The target is a DNA-binding transcriptional regulator (XRE-family HTH domain) from Lactonifactor.

Target sequence: MEEKQTEIWSRIGANLRNCRQVQGLTQEELGNRLGVTRNYICSLEKGKCNPTVERIWKISKILDVSMETILRGTEDAVED

Starting minibinder: MSKEERVKAKLKEVARKFKEFVQSGRSEEGRREFDRAIEELVDEAIKSGVDISISDVVDARYEALQ

Structure prediction before any mutation:
């Protein structure tokens, strides 16, 4: 039930973390570019948030990745 | 058509483009079209002041694959 939603958010968070690290940005640096706190970025990467599509889209532009990349694996985010 | 209906139509287009992306064997062109559809959804949501969560997008894609 709600565990499926949590796994989806965790998958998106992991993808965001990987993309951020590839760009060499700290959580603080990404937060500064997005206009949010480092703590918010941390929570997002841990799957604690359900952000708007607009917010994720802005992150995709900052990280120079596709939305598909950020959403990758969420269609297969059934329990392992 | 109301602003909610316009946003919902864009969300359905995102889901349809994802289905096409999968059906194309996850082609690069299909991926670009999916991303374009999301951009159009974001533009419409901003113009309308209607919030769409990332979960709404994920749910729409999931339903499109059923």
């Amino acid at each position: 039930m709600e565990e499926k939603q949590t796994e989806i958010w965790s998958r998106i968070g992991a993808n965001l973390r990987n993309c951020r690290q590839v760009q060499g940005l700290t959580q603080e640096e990404l937060g500064n570019r997005l206009g949010v706190t480092r703590n918010y970025i941390c929570s997002l990467e841990k799957g604690k948030c359900n952000p708007t599509v607009e917010r994720i889209w802005k992150i995709s532009k900052i990280l120079d990745v596709s939305m598909e990349t950020i959403l990758r694996g969420t269609e297969d985010a059934v329990e392992d | 058509m109301s602003k909610e209906e316009r946003v919902k139509a864009k969300l359905k287009e995102v889901a349809r483009k994802f289905k096409e992306f999968v059906q194309s064997g996850r082609s690069e062109e299909g991926r670009r079209e999916f991303d374009r559809a999301i951009e159009e959804l974001v533009d419409e949501a901003i113009k309308s002041g209607v919030d769409i969560s990332i979960s709404d997008v994920v749910d729409a894609r999931y339903e499109a694959l059923q």

All structures and binding outcomes here are computed predictions, not measurements.

Round 1. Binder Arg31, in helix 2, lies against target Ser66 and Glu68. Is R31K an upgrade?

Prediction: No, more of a sidegrade. Lys31 keeps the Glu68 contact but sits near the target's positive Arg72. Either basic residue seems adequate in this pose. The starting design remains the reference, the best design so far, on which each round builds.

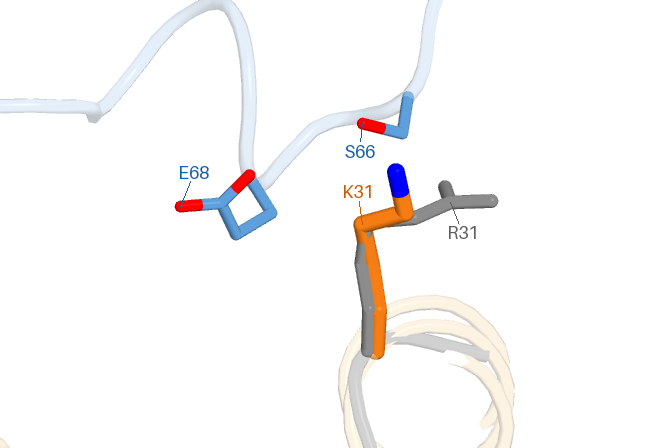
R31K beside target Ser66 and Glu68, with the old side chain gray, the new one orange and target residues blue. Only one of the repeated predictions is pictured each time, with dashes for its possible hydrogen bonds; the text counts only contacts that most of the models share.

Round 2. Binder Ile54, in helix 3, nestles among target Ile12, Pro51, Val53, Ile56 and Leu71, with a backbone hydrogen bond to Pro51. For binding, is I54R an upgrade or a downgrade?

Prediction: A large downgrade. The binder can no longer be placed reliably, probably because this hydrophobic pocket cannot accommodate a long, charged side chain.

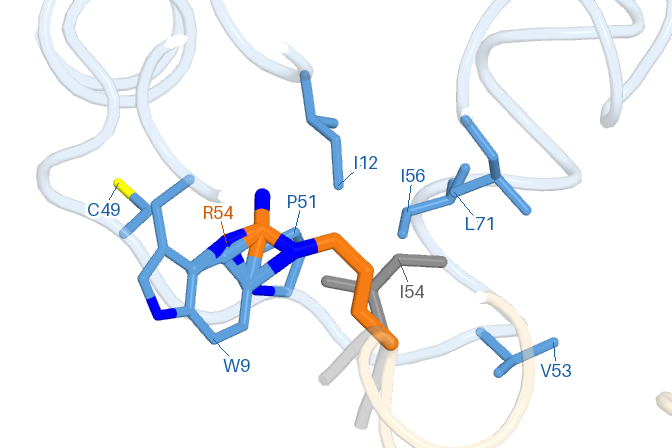
I54R with target Trp9, Ile12, Pro51, Val53, Ile56 and Leu71.

Round 3. Binder loop residue Arg26 forms a salt bridge with target Glu75, Ile38 in helix 2 touches target Met67, and loop residue Ser53 skims target Asn50 to Val53. How would binding shift with R26P+I38L+S53A?

Prediction: It would likely weaken. Leu38 and Ala53 keep similar contacts, but Pro26 has no lasting partner. The missing salt bridge is a plausible cause, though the mutations are not tested separately.

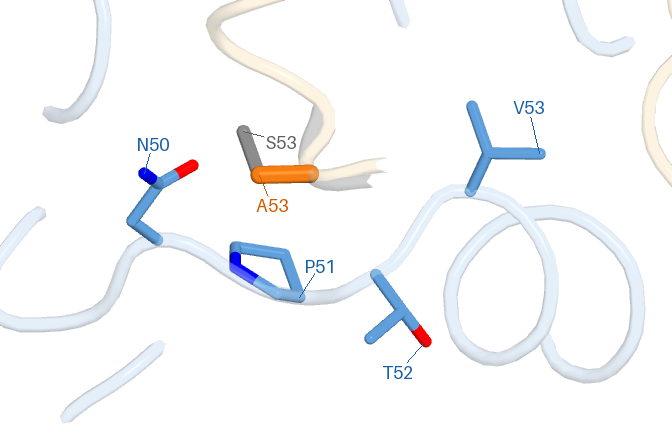
S53A beside target Asn50, Pro51, Thr52 and Val53.

Round 4. Binder Asp35, in helix 2, touches target Ser66 and Met67 and hydrogen-bonds to the backbone of Met67 and Glu68. Does D35H weaken binding?

Prediction: No, it strengthens it, and this variant becomes the reference. The pose shifts: His35 rests on target Glu68 and hydrogen-bonds to Glu75, while binder Arg26 now reaches target Asp76 and the Glu75 backbone. Replacing a negative charge with a hydrogen-bond donor probably suits this acidic patch.

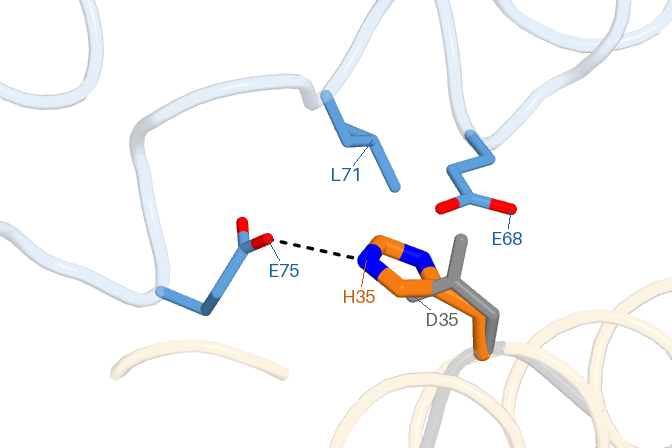
D35H with target Glu68, Leu71 and Glu75, the old binder overlaid on the new pose.

Round 5. Binder Arg31 now forms salt bridges with target Glu75 and Asp76, and Glu39 in helix 2 touches target Met67. Binder loop residue Ile52 meets target Val53 through packing and a backbone hydrogen bond. Does binding survive R31D+E39K+I52V intact?

Prediction: No, it weakens sharply. In a shifted pose, Val52 retains its contacts and Lys39 meets target Trp57, but Asp31 only grazes the target. Charge reversal beside the acidic patch may be responsible.

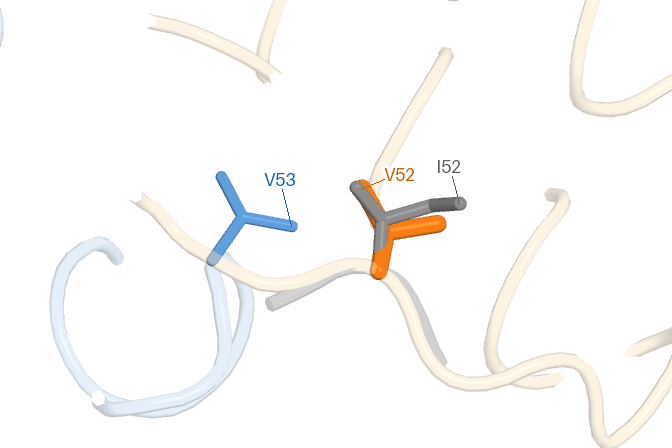
I52V beside target Val53.

Round 6. Binder Ser53 makes only glancing contact with target Asn50 to Val53. Up, down, or flat: binding after S53P?

Prediction: Far down. Pro53 brushes the same residues, so its contacts do not explain the drop. Proline restricts the backbone, which might strain a loop whose neighboring residues both hydrogen-bond to the target's backbone.

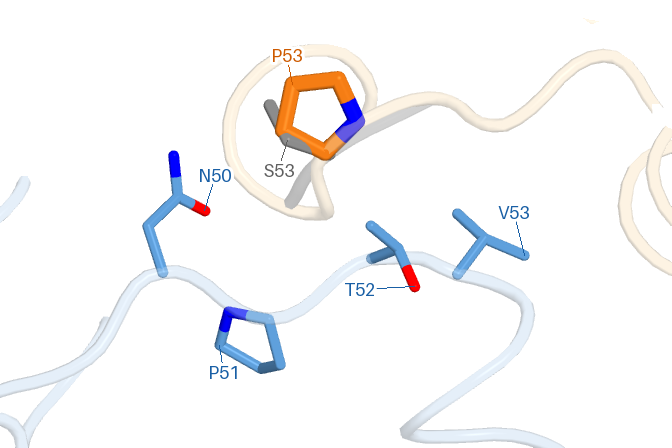
S53P beside target Asn50, Pro51, Thr52 and Val53.

Round 7. In binder helix 2, Glu33 has no regular partner and Glu39 touches target Met67. In helix 3, Asp59 grazes target Gln5. Is E33A+E39K+D59Y an upgrade?

Prediction: No, a downgrade. Ala33 stays unengaged, Lys39 meets target Trp57, and Tyr59 hydrogen-bonds to Gln5. However, the pose moves and binder Arg31 loses its salt bridge to target Glu75, which may outweigh those gains.

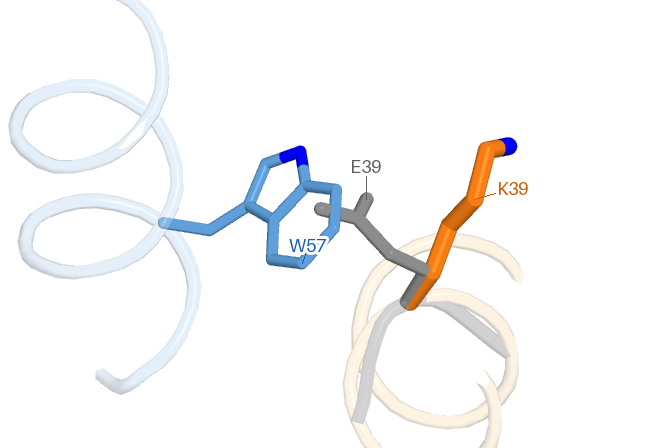
E39K beside target Trp57, the old binder overlaid on the new pose.

Round 8. Binder Glu4, in helix 1, has no stable target contact, Ile52 holds target Val53, and Tyr62 in helix 3 brushes target Lys4 and Asp80. Is the E4P+I52V+Y62K variant an upgrade or a downgrade?

Prediction: An upgrade, and all three mutations join D35H in the reference. Val52 preserves the hold on Val53, Pro4 and Lys62 make no lasting contact, and binder Ile54 gains packing against target Ile12. A better-seated loop or a more positive binder could help, but no single mutation can be credited.

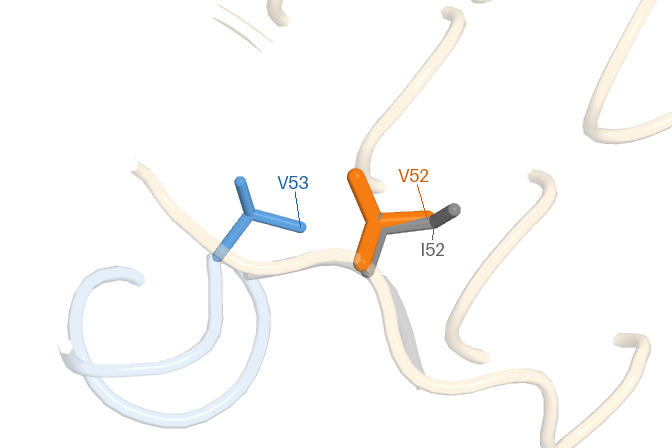
I52V next to target Val53.

Round 9. Binder Glu39 now lacks a regular partner. In the binder loop, Asp51 touches target Thr52 near the similarly charged Glu54, and Ser53 skims the surface. How would binding shift if the binder took on E39K+D51E+S53P?

Prediction: It would likely weaken. Lys39 meets target Trp57, Glu51 keeps Thr52, and Pro53 still only skims. The pose changes, breaking binder Arg26's bridge to target Asp76. Round 6 makes the proline a reasonable suspect.

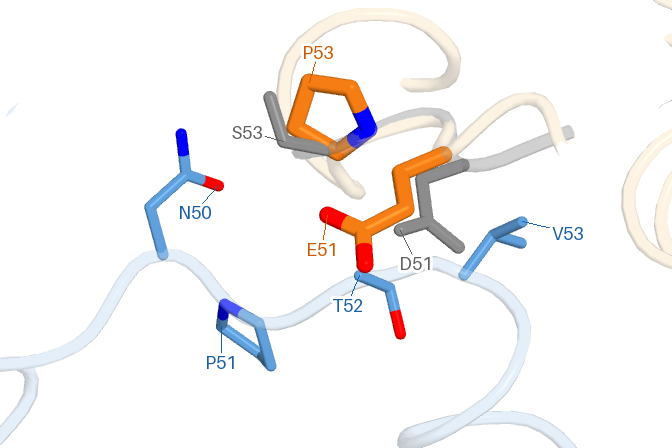
S53P and D51E beside target Asn50, Pro51, Thr52 and Val53.

Round 10. Binder Arg31 pairs with target Glu75 and Asp76, and Ile54 sits against target Trp9, Ile12 and Pro51. Binder Ser55, in helix 3, touches Trp9 and hydrogen-bonds to target Asn50. Does R31D+I54V+S55V weaken binding?

Prediction: Yes, greatly. The pose shifts, and Val54 stays in the pocket but loses Trp9. Val55 gives up the Asn50 hydrogen bonds, and Asp31 lands near target Glu68. Repulsion and lost polar contacts could both contribute.

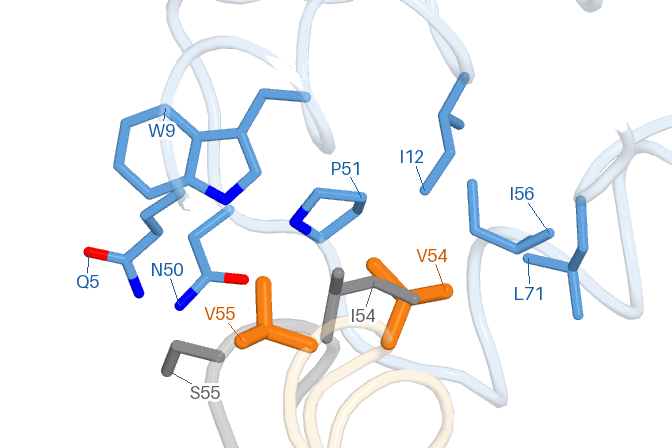
I54V and S55V with target Trp9, Ile12, Asn50, Pro51 and Ile56.

Round 11. Binder Arg31 bridges to target Glu75 and Asp76, Val52 holds target Val53, and Ser55 bonds to target Asn50. Does binding survive R31Y+V52L+S55D intact?

Prediction: No, it weakens severely. Leu52 and Asp55 keep their partners, and Tyr31 hydrogen-bonds to target Glu68. Neutral tyrosine cannot replace the salt bridges, however, and binder His35 lets go of Glu75. A looser grip on the acidic patch is one likely cause.

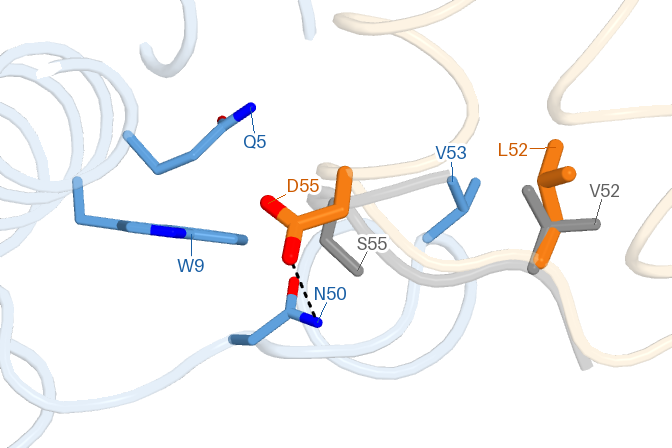
S55D and V52L with target Gln5, Trp9, Asn50 and Val53.

Round 12. Binder Phe18 and Phe21 in helix 1 and Phe34 in helix 2 all press against target Glu75. Up, down, or flat: binding after F18Y+F21L+F34L?

Prediction: Far down. None of the replacements stays in contact with the target, and the shifted pose separates binder Arg26 from target Asp76. Together, the phenylalanines probably shape a seat for Glu75, and they may also brace the binder's helices.

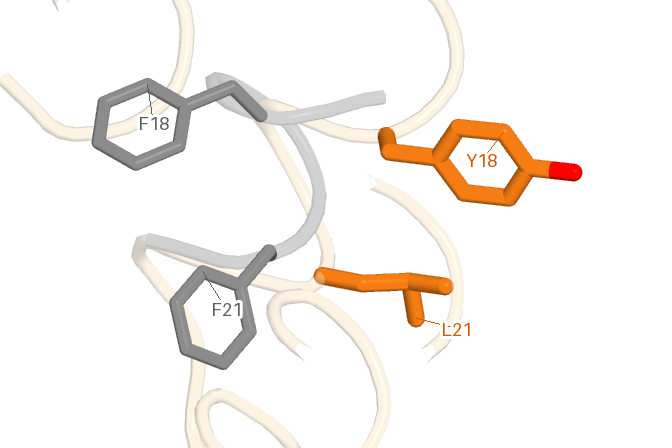
F21L and F18Y, the old binder overlaid on the new pose, with no target residue close enough to draw.

Round 13. Binder Ala45, in helix 2, grazes target Val53, which Val52 also holds. Binder Leu65, in helix 3, has no regular partner. Is A45V+V52I+L65Y an upgrade?

Prediction: No, a large downgrade. Val45 and Ile52 both contact Val53 and Tyr65 reaches target Glu79, but binder Ile54 loses target Ile12. Extra bulk around Val53 might unseat the loop, although the contacts alone hardly explain so large a fall.

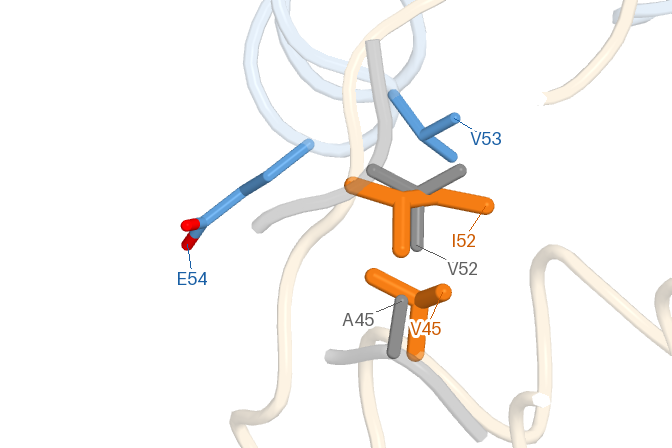
V52I and A45V beside target Val53 and Glu54.

Round 14. Binder Val22, in helix 1, makes no lasting contact, Arg31 pairs with target Glu75 and Asp76, and Ile38 leans on target Leu71. For binding, is V22N+R31Y+I38N an upgrade or a downgrade?

Prediction: A steep downgrade. Neither asparagine engages the target, and Tyr31 rests on target Glu68. Losing both the salt bridges and a hydrophobic contact probably hurts, though their shares are unknown.

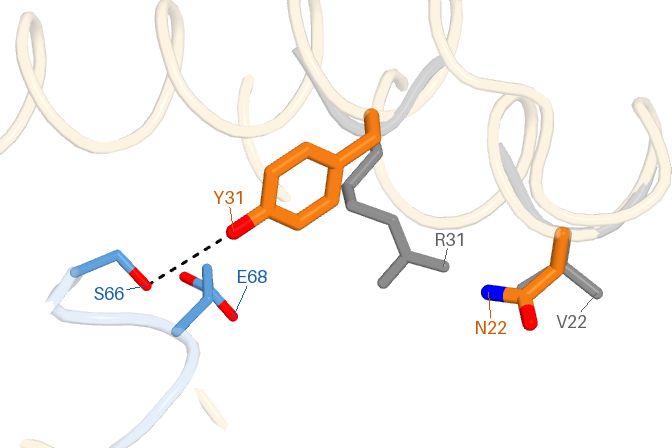
R31Y and V22N with target Ser66 and Glu68, the old binder overlaid on the new pose.

Round 15. Binder Phe18 touches target Glu75, Ser53 skims target Asn50 to Val53, and Leu65 is unengaged. How would binding shift with F18R+S53I+L65K?

Prediction: It would likely weaken a great deal. Arg18 meets target Val78, Ile53 presses on Asn50 and Thr52, and Lys65 stays free. Binder Ile54 loses target Trp9, and binder Ser55 loses its backbone hydrogen bond to Asn50, suggesting that the new contacts come at the expense of more useful ones.

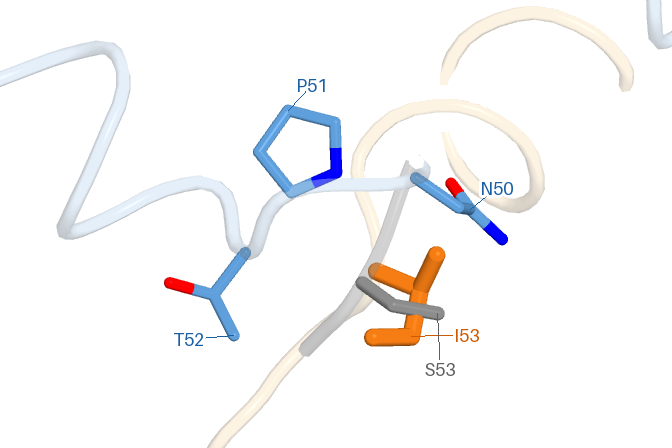
S53I beside target Asn50, Pro51 and Thr52.

Round 16. Binder Phe18 touches target Glu75, Val42 in helix 2 lies against target Val53 and Trp57, and Arg61 in helix 3 hydrogen-bonds to the backbone of target Thr74. Does F18M+V42L+R61Q weaken binding?

Prediction: Yes, by a wide margin. In an altered pose, Met18 moves to target Glu68 and Leu71, Leu42 adds target Glu54, and the shorter Gln61 loses the hydrogen bond. Binder Phe21 and Arg26 also lose contacts with Glu75, so disruption there may again matter.

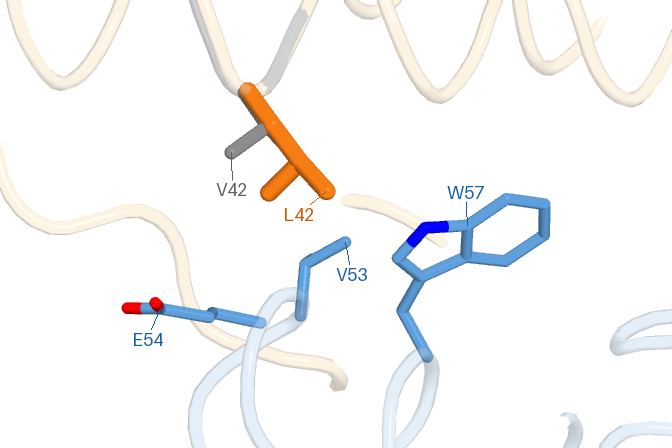
V42L with target Val53, Glu54 and Trp57, the old binder overlaid on the new pose.

Round 17. Binder Asp59, in helix 3, has no consistent target contact in this reference. Does binding survive D59Y intact?

Prediction: No, it weakens sharply. Tyr59 finds no partner either, and binder Arg26 loses its hydrogen bond to the backbone of target Glu75. Local contacts do not explain the result, but it suggests D59Y may have contributed to the decline in round 7.

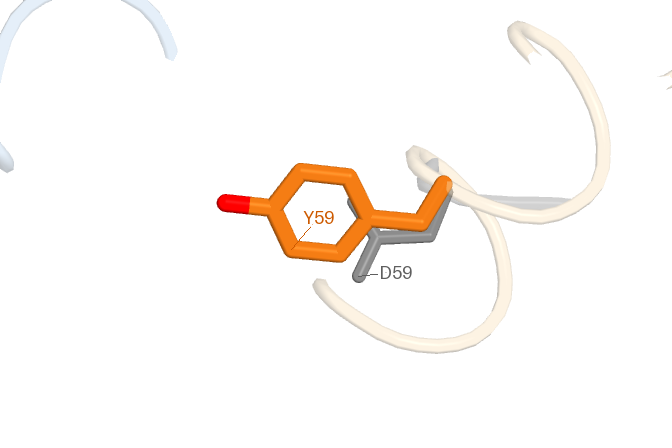
D59Y, the old binder overlaid on the new pose, with no target residue close enough to draw.

Round 18. Binder Ser53, now following Val52, still lightly brushes target Asn50 to Val53. Up, down, or flat: binding after S53P on this reference?

Prediction: Far down. Pro53 grazes Asn50 to Thr52, while binder Ile54 trades target Ile12 for Val53. Backbone strain remains a plausible reason. The milder decline in round 9 suggests that the accompanying mutations there partly offset the proline.

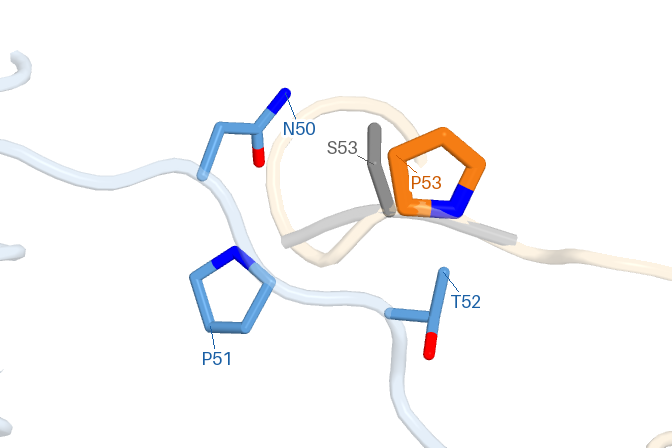
S53P beside target Asn50, Pro51 and Thr52.

The best design overall is the round 8 reference, E4P+D35H+I52V+Y62K. It is predicted to bind far better than the start, with a confidently modelled interface.

Final sequence: MSKPERVKAKLKEVARKFKEFVQSGRSEEGRREFHRAIEELVDEAIKSGVDVSISDVVDARKEALQ

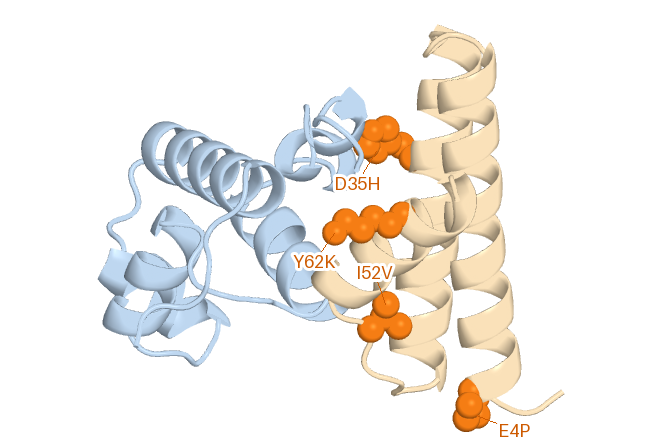
The final complex, with the target pale blue, the binder pale orange and side chains that differ from the start as orange spheres.

The predictions favor a binder that grips two regions of this target. At the acidic patch of target Glu68, Glu75 and Asp76, they favor positive charges and hydrogen-bond donors: binder Arg26, Arg31 and His35, with Arg61 reaching the backbone of target Thr74. Histidine at 35 is the only gain traced to a single mutation. Binder Phe18, Phe21 and Phe34 supply aromatic packing around Glu75.

At the hydrophobic surface, they favor nonpolar side chains: binder Ile54 against target Trp9, Ile12 and Pro51, Val42 and Val52 against target Val53, and Ile38 against target Leu71. Binder Ile46 and Val58 add packing but are untested. Binder positions 52 and 54 pair with the target backbone, with a small serine between them, and Ser55 hydrogen-bonds to target Asn50.

The predictions disfavor arginine at binder position 54, proline at 53 and tyrosine at 59. With less certainty, because the mutations come in groups, they also disfavor removing the positive charge at 26 or 31, replacing the phenylalanines, and adding bulk around target Val53.